The starting design is a 92-residue helical minibinder, and its target is a DUF1330 domain-containing protein from Microvirga.

Target sequence: MTPEPIDQYTPEYTYEGFEIDEVPPEEFAAGIQQEVELIGGCVTASIWEGPPNAGMARVIVAFPDQKDLEVYIRRYYSEGDLDPEIIEQEVASIREI

Starting binder sequence: SKEEERRENLEWFLEFLNEALEMVKNEEVTLYTINGVENFVKFLKKEGIDEKFAEEMEDFRDDLSKGKDKEKKEEHIELLEEAIEKVEKLLQ

Predicted structure:
């Protein structure tokens, strides 16, 4: 079952920054898409960043509600040992626009 | 070619390491810094360039992830300067 299409102007709150090396952007983006669809988001782009042969896939996600975007960012980064202050800095940067 | 690819990667990392050095000096470490160091560690391991140095850079990434950038600032500056020198020599 495909999710209902989001109105072309509904996703306003984006985040560009989920990265992994040695995986085509399309493949990494598909994994992120599965996660974000559960909470109302979508992947809007995937790009290759860094050097052409040792860079990383970068994924841009969008949510119609900024709070859902913030929840996802916190969840994505919280399962490691990343300092919570760094996670909160990342969340704060999208609020400041 | 593989040699052109390696050189392009090294040039990118040289730029990144100089940016990271400024971020560490200015106490402006962010997720960008941490992710870039992680990729550099993976690059060093994949290329087999310097296993011991790759471990030191991995410890640096871990320090940054745990918020120890201010506590170990001078150590990290020295390590980044060493990384820059190593990459510059590889580009010669």
């Amino acid at each position: 079952m495909t999710p209902e299409p989001i109105d072309q102007y509904t996703p306003e709150y984006t985040y560009e920054g989920f990265e992994i090396d040695e995986v085509p952007p399309e493949e990494f983006a598909a994994g992120i898409q599965q996660e974000v669809e559960l909470i109302g988001g979508c992947v809007t782009a995937s790009i290759w960043e860094g050097p052409p042969n040792a860079g990383m896939a970068r994924v841009i996600v969008a949510f119609p509600d900024q709070k859902d975007l913030e929840v996802y960012i916190r969840r994505y980064y919280s399962e490691g040992d990343l300092d919570p202050e760094i996670i909160e800095q990342e969340v704060a940067s999208i609020r400041e626009i | 070619s593989k040699e052109e690819e390696r050189r392009e990667n090294l040039e990118w990392f040289l730029e990144f390491l100089n940016e990271a050095l400024e971020m560490v000096k200015n106490e402006e470490v962010t997720l960008y810094t941490i992710n870039g160091v992680e990729n550099f560690v993976k690059f060093l391991k994949k290329e087999g360039i310097d296993e011991k140095f790759a471990e030191e850079m991995e410890d640096f990434r871990d320090d940054l992830s745990k918020g120890k950038d201010k506590e170990k600032k001078e150590e990290h500056i020295e390590l980044l300067e060493e990384a820059i020198e190593k990459v510059e020599k590889l580009l010669q």

Three binder helices meet the target. On helix 1, N9 and W12 rest against the target loop around P51. On helix 2, L31 packs against target Y77, L82 and E90, I34 meets target I86, and K42 forms a salt bridge with target D21. On helix 3, S65 shares a backbone hydrogen bond with target D83.

All structures and binding effects here are computed, and would need experiments to confirm them. Each mutant is built on the working design, the best so far, and compared with it.

## Y32R and K46R

Problem: On helix 2, Y32 has no steady target contact and K46 only grazes target N53. What happens with Y32R and K46R?

Solution: The pair is predicted to boost binding and becomes the working design. R32 forms a salt bridge with target E49 and packs against F18 and M56, while R46 hydrogen-bonds to the target's N53 backbone. Long, positive side chains plausibly suit this acidic surface, though either edit could be responsible.

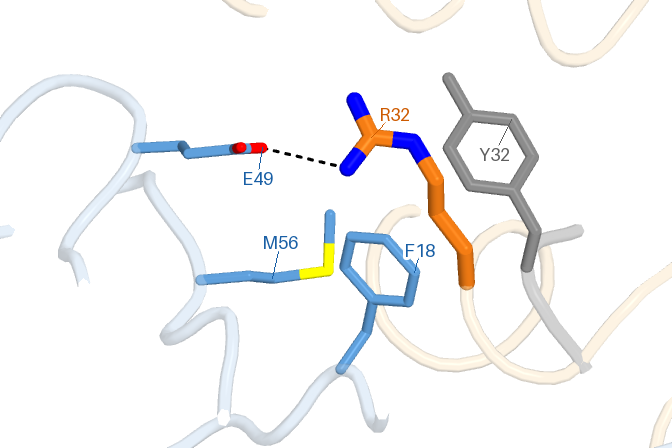
Y32R beside target F18, E49 and M56, with the old side chain gray, the new one orange and target residues blue. Dashes in these pictures mark polar contacts in a single prediction; the text follows the consensus of the predictions, so the two can differ.

## N9I and W12Q

Problem: N9 touches target A54, while W12 covers target E49, G50, P51, A54 and G55 and hydrogen-bonds to the A54 backbone. How do N9I and W12Q fare?

Solution: A large loss is predicted, and the mutant cannot be placed reliably on the target. Glutamine lacks the broad ring that lies over this loop, a likely cost, but N9I may also contribute.

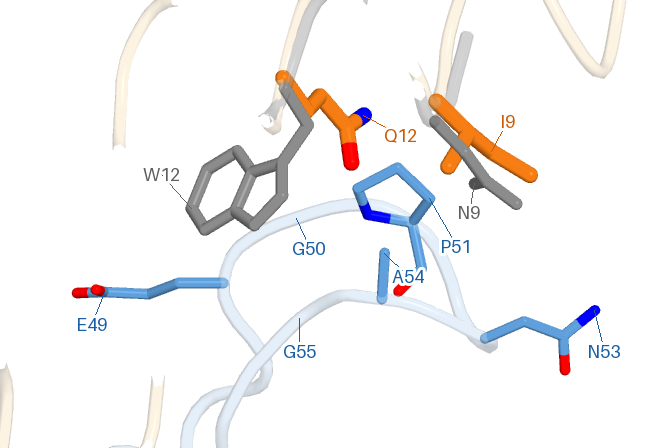
W12Q and N9I, laid onto the earlier design's pose, near target E49, G50, P51, N53, A54 and G55.

## W12H and N39Y

Problem: Next to W12's loop contacts, N39 hydrogen-bonds to the backbone of target A54 and G55 and touches I20. What do W12H and N39Y do?

Solution: They are predicted to be strongly deleterious, leaving no trustworthy pose. Histidine may cover too little of the loop, or tyrosine may crowd it.

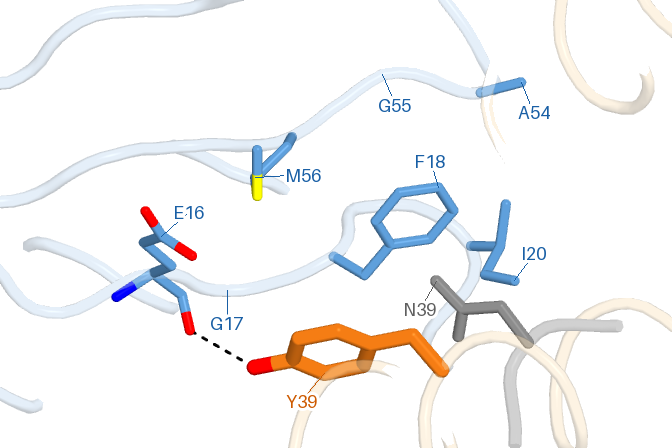
N39Y near target I20, A54, G55 and M56.

## K42L

Problem: In the working design, K42 only brushes target I20 and E22. What follows from K42L?

Solution: This edit is predicted to be beneficial and is carried forward. L42 makes just a faint contact with target I20, so the contacts do not explain the gain.

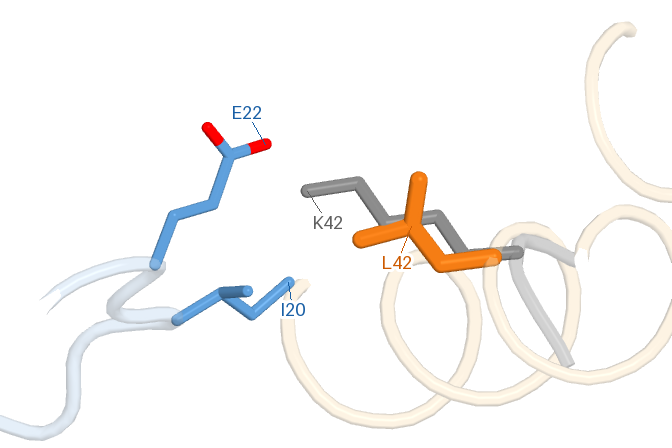
K42L beside target I20 and E22.

## L42K, R61K and S65R

Problem: L42 grazes target I20, R61 has no steady partner, and S65 bonds to target D83 backbone to backbone. How do L42K, R61K and S65R compare?

Solution: The trio brings a predicted gain and is kept. K42 forms a salt bridge with target D21, R65 retains the backbone bond and adds packing on target L82, and K61 has no lasting contact. Since removing K42 was just favored, the added reach at 65 is a plausible source, though it is not isolated.

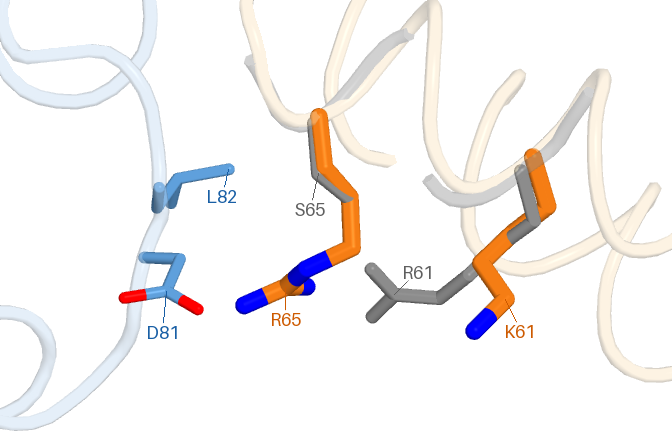
S65R and R61K, with target D81 and L82.

## F13H and K66A

Problem: F13 packs against target A54, and K66 lightly touches target D83. What is the effect of F13H with K66A?

Solution: Predicted binding improves, and both edits join the working design. H13 still meets target A54, A66 skims target D81 and D83, and binder R46 gains a salt bridge to target E22. The edited sites change little, so the benefit may be indirect.

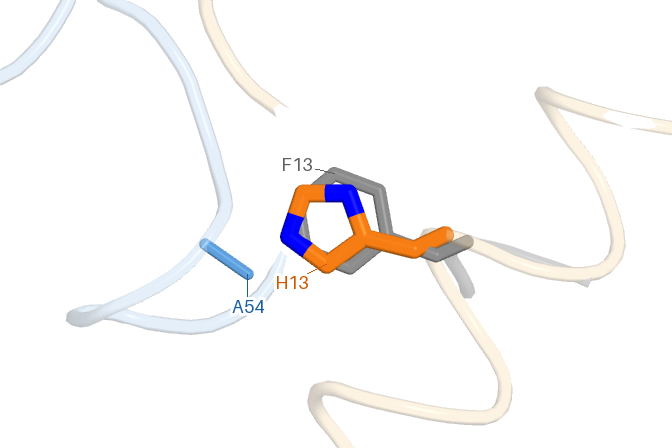
F13H beside target A54.

## R32Q and L64F

Problem: R32 now sits near target R58, a like charge, and L64 scarcely reaches target I86. What happens with R32Q and L64F?

Solution: The pair is predicted to diminish binding sharply. Q32 hydrogen-bonds to the backbone of target E16 and packs on G17 and E19, and F64 packs on target I86. However, binder N35 loses its hold on target E19 and M56, suggesting that the new contacts come at the expense of existing ones.

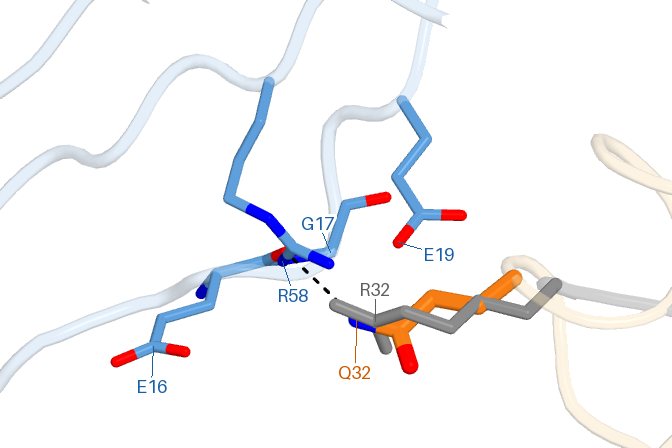
R32Q among target E16, G17, E19 and R58.

## H13M

Problem: H13 rests on target A54. How does the flexible side chain of H13M fare there?

Solution: It is predicted to be deleterious. M13 also packs on target A54, but binder E5 loses its hydrogen bond to target N53. Histidine may position helix 1 better against the loop.

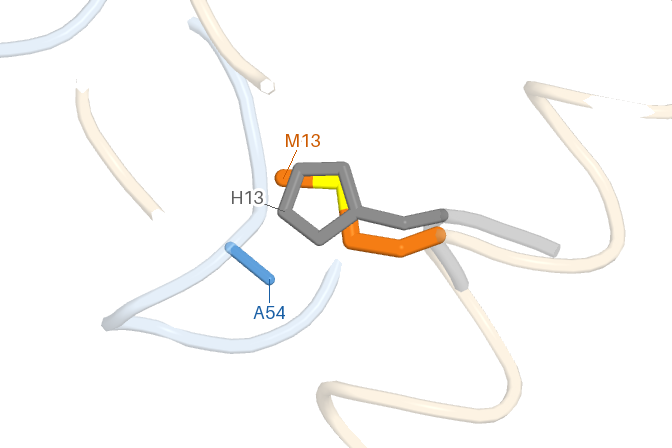
H13M beside target A54.

## R65S and A66K

Problem: R65 packs on target L82 and bonds to the D83 backbone, while A66 skims target D81 and D83. What comes of R65S and A66K?

Solution: The predicted loss is large. S65 keeps the backbone bond but leaves target L82, and K66 makes only faint contacts. Binder N35 also loses its bond to target E19. Serine is probably too short to support this end of the interface, though K66 may share the cost.

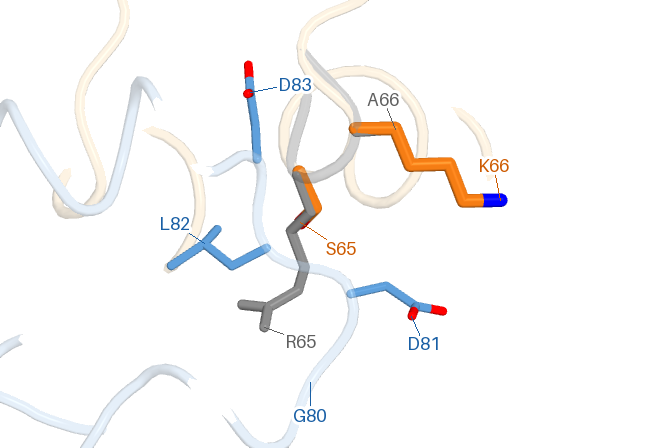
R65S and A66K near target G80, D81, L82 and D83.

## W12Y and L31A

Problem: W12 spans the target's P51 loop, and L31 packs against target Y77, L82 and E90. What do W12Y and L31A do?

Solution: Predicted binding falls steeply. Y12 stays on the loop but loses target E49 and the A54 hydrogen bond. A31 gains a backbone hydrogen bond to target E90 but no longer reaches L82. Either smaller side chain could loosen the fit.

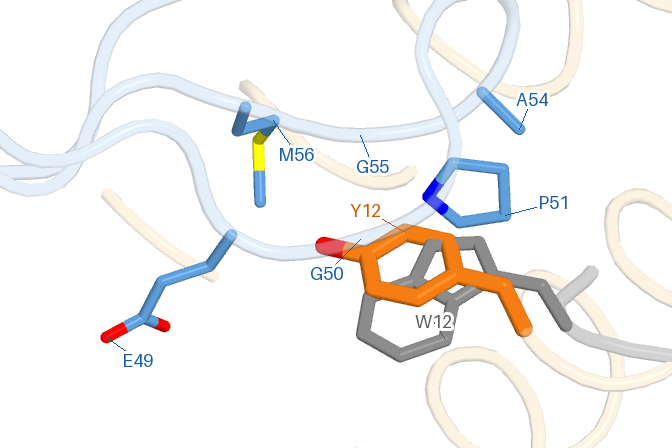
W12Y against target E49, G50, P51, A54 and G55.

## N39H

Problem: N39 hydrogen-bonds to the backbone of target A54 and packs on M56. What is the result of N39H?

Solution: The edit is predicted to diminish binding. H39 keeps both contacts and adds target D21 and a bond to the G55 backbone, yet binder N35 loses target M56. A ring may be too bulky here, however many partners it touches.

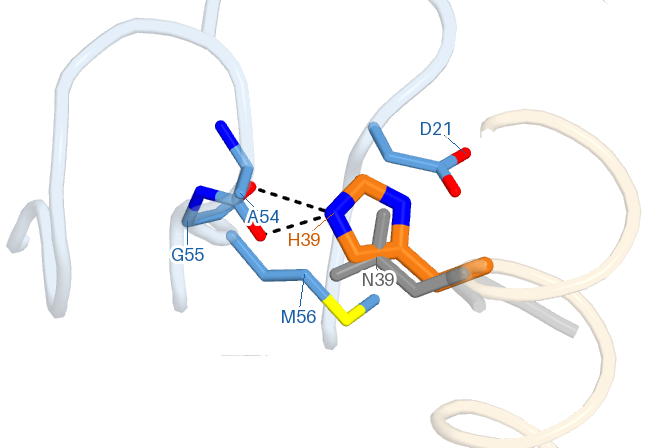
N39H among target D21, A54, G55 and M56.

## L31V and R65M

Problem: L31 and R65 both pack on target L82. How do L31V and R65M compare?

Solution: Together they are predicted to be neutral, and the working design stays. V31 keeps target Y77 and E90 but loses L82, while M65 preserves both the L82 packing and the D83 backbone bond. Length may matter more than charge at 65, although the edits could offset each other.

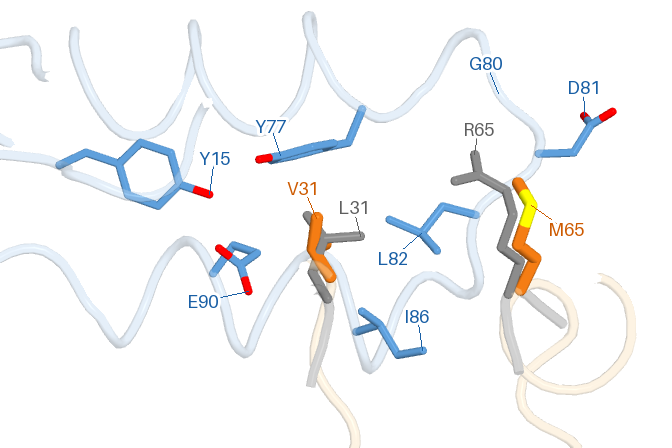
L31V and R65M near target Y77, L82, I86 and E90.

## N35R and K86Y

Problem: N35 hydrogen-bonds to target E19 and packs on M56, whereas binder K86, on helix 4, has no steady contact. What follows from N35R and K86Y?

Solution: This mutant is predicted to be strongly deleterious. R35 forms a salt bridge with target E19, bonds to the F18 backbone and packs on I20 and M56. Meanwhile binder N39 loses target M56, so arginine may disturb its neighbors. Y86 stays clear of the target, but an effect on the fold is possible.

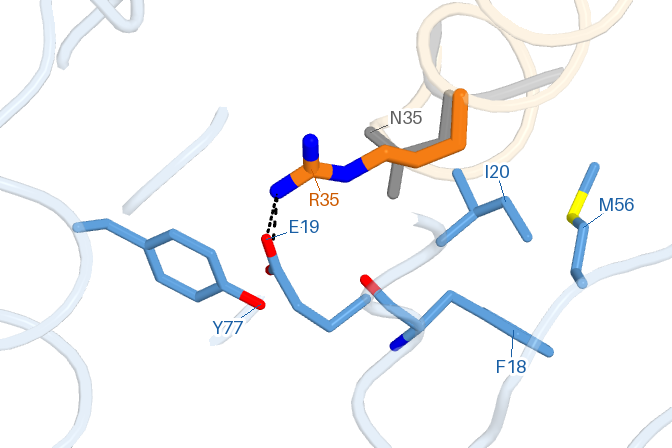
N35R among target F18, E19, I20 and M56.

## N9L, T30N and K42Y

Problem: N9 packs on target N53 and A54, loop residue T30 grazes target Q89, and K42 pairs with target D21. What happens with N9L, T30N and K42Y?

Solution: A large loss is predicted. L9 and N30 keep the same partners, while Y42 trades the salt bridge for packing on target D21 and E22. Binder E5, H13 and N35 all lose contacts, hinting at a wider shift that cannot be assigned to one edit.

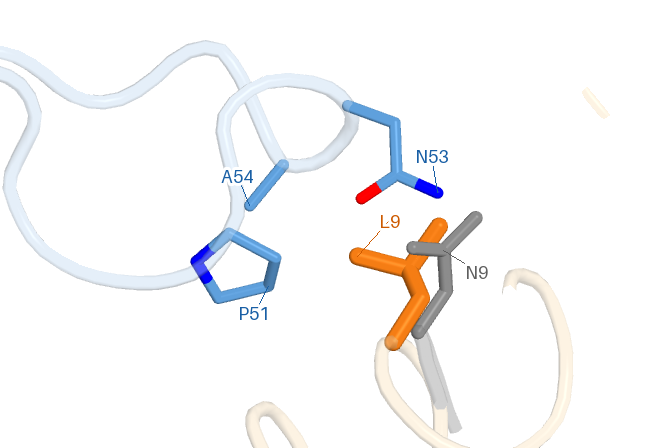
N9L near target P51, N53 and A54.

## H13Q and R65Y

Problem: H13 sits on target A54, and R65 meets target L82 and D83. How do H13Q and R65Y fare?

Solution: They are predicted to diminish binding greatly, and no dependable pose emerges. Two separate patches change at once, so the cause is unclear.

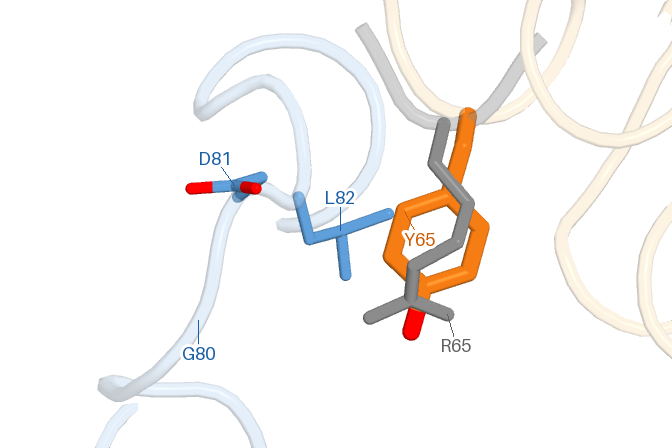
R65Y near target G80, D81 and L82.

## W12Y, R46K and R65S

Problem: W12 bonds to the backbone of target A54, R46 engages target E22 and N53, and R65 packs on target L82. What do W12Y, R46K and R65S do?

Solution: The result is a predicted loss. Y12 gives up the A54 bond, K46 only brushes target N53, and S65 leaves target L82. Any of these missing contacts could contribute.

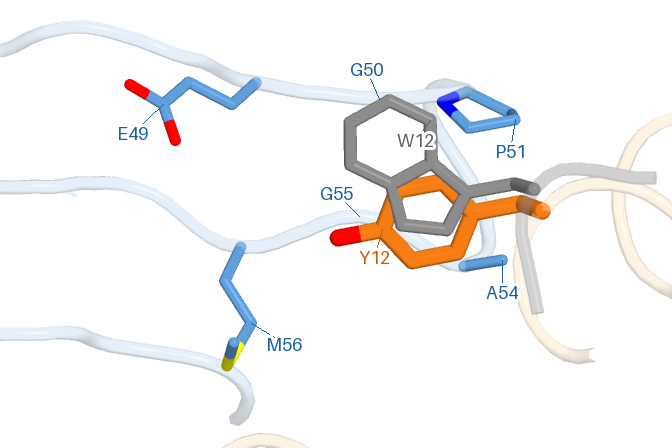
W12Y beside target G50, P51, A54 and G55.

## H13Y and A66K

Problem: H13 packs on target A54, and A66 lies lightly against target D81 and D83. What comes of H13Y with A66K?

Solution: The pair is predicted to be deleterious. Y13 adds a hydrogen bond to the target's A54 backbone, and K66 only grazes target D83. Binder R65 gains a salt bridge to target D81, but R46 loses its bridge to target E22, perhaps an unfavorable exchange.

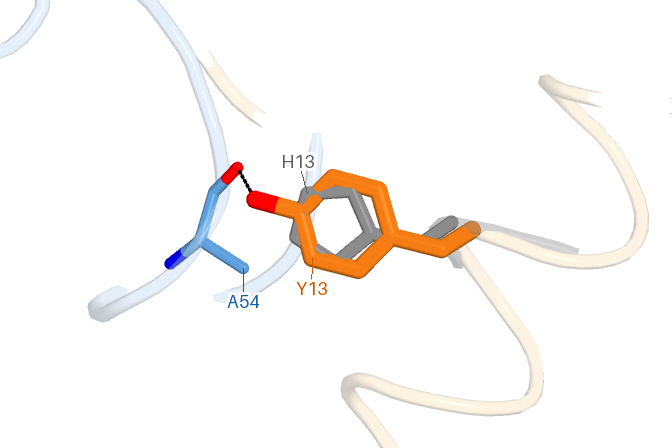
H13Y beside target A54.

## W12Y and R65S

Problem: W12 covers the target's P51 loop, and R65 reaches target L82. What happens with W12Y and R65S when R46 stays?

Solution: The predicted loss is large. The bond to target A54 and the packing on target E49 and L82 disappear, and binder N35 loses target E19 and M56. The milder loss with R46K included suggests that R46K was not the main problem there.

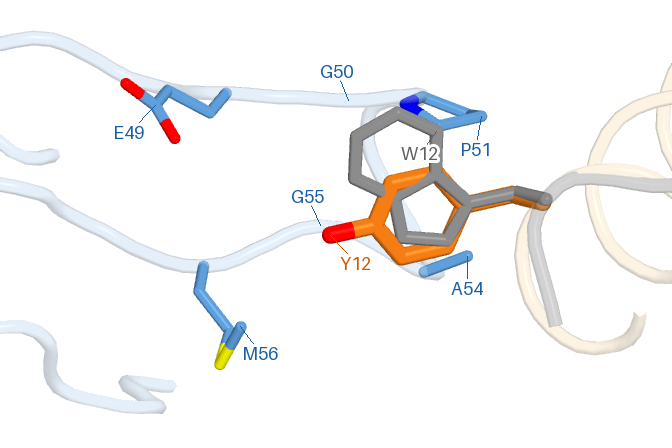
W12Y over target E49, G50, P51, A54, G55 and M56.

## What the target wants

The best design carries F13H, Y32R, K46R, R61K, S65R and K66A. It has a confidently modelled interface and is predicted to bind far better than the start.

Final binder sequence: SKEEERRENLEWHLEFLNEALEMVKNEEVTLRTINGVENFVKFLKREGIDEKFAEEMEDFKDDLRAGKDKEKKEEHIELLEEAIEKVEKLLQ

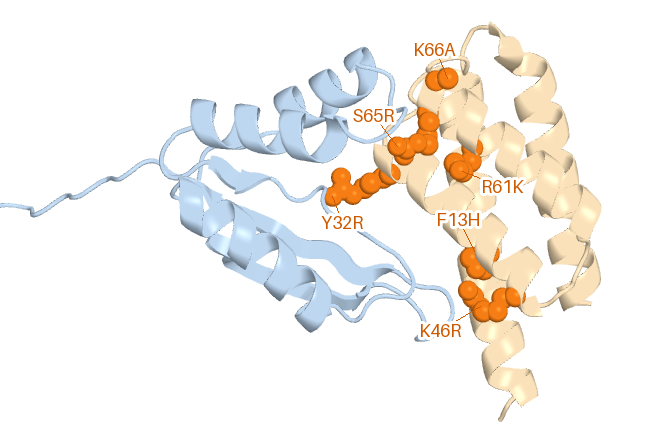
The whole final complex, with the target pale blue, the binder pale orange and side chains that differ from the start as orange spheres.

The predictions favor tryptophan at binder position 12, covering the target loop from E49 to A54 and bonding to its backbone. Every mutant replacing it does worse, though each carries other edits. Beside it, they favor histidine at 13 and compact, polar asparagines at 9, 35 and 39.

Arginines at 32 and 46 and lysine at 42 fit the generally acidic surface, with K42 and R46 pairing with target D21 and E22, although the case for K42 is mixed. Position 31 suits a branched hydrophobic residue against target Y77, and 65 a long, flexible one that reaches target L82, with alanine next door at 66.

The changes to avoid, by these predictions, are shrinking W12, shortening 65 to serine and adding bulk at 35 or 39. New contacts alone are a poor guide, since several losing mutants gain them while giving up the hold of binder N35 on target E19 or M56.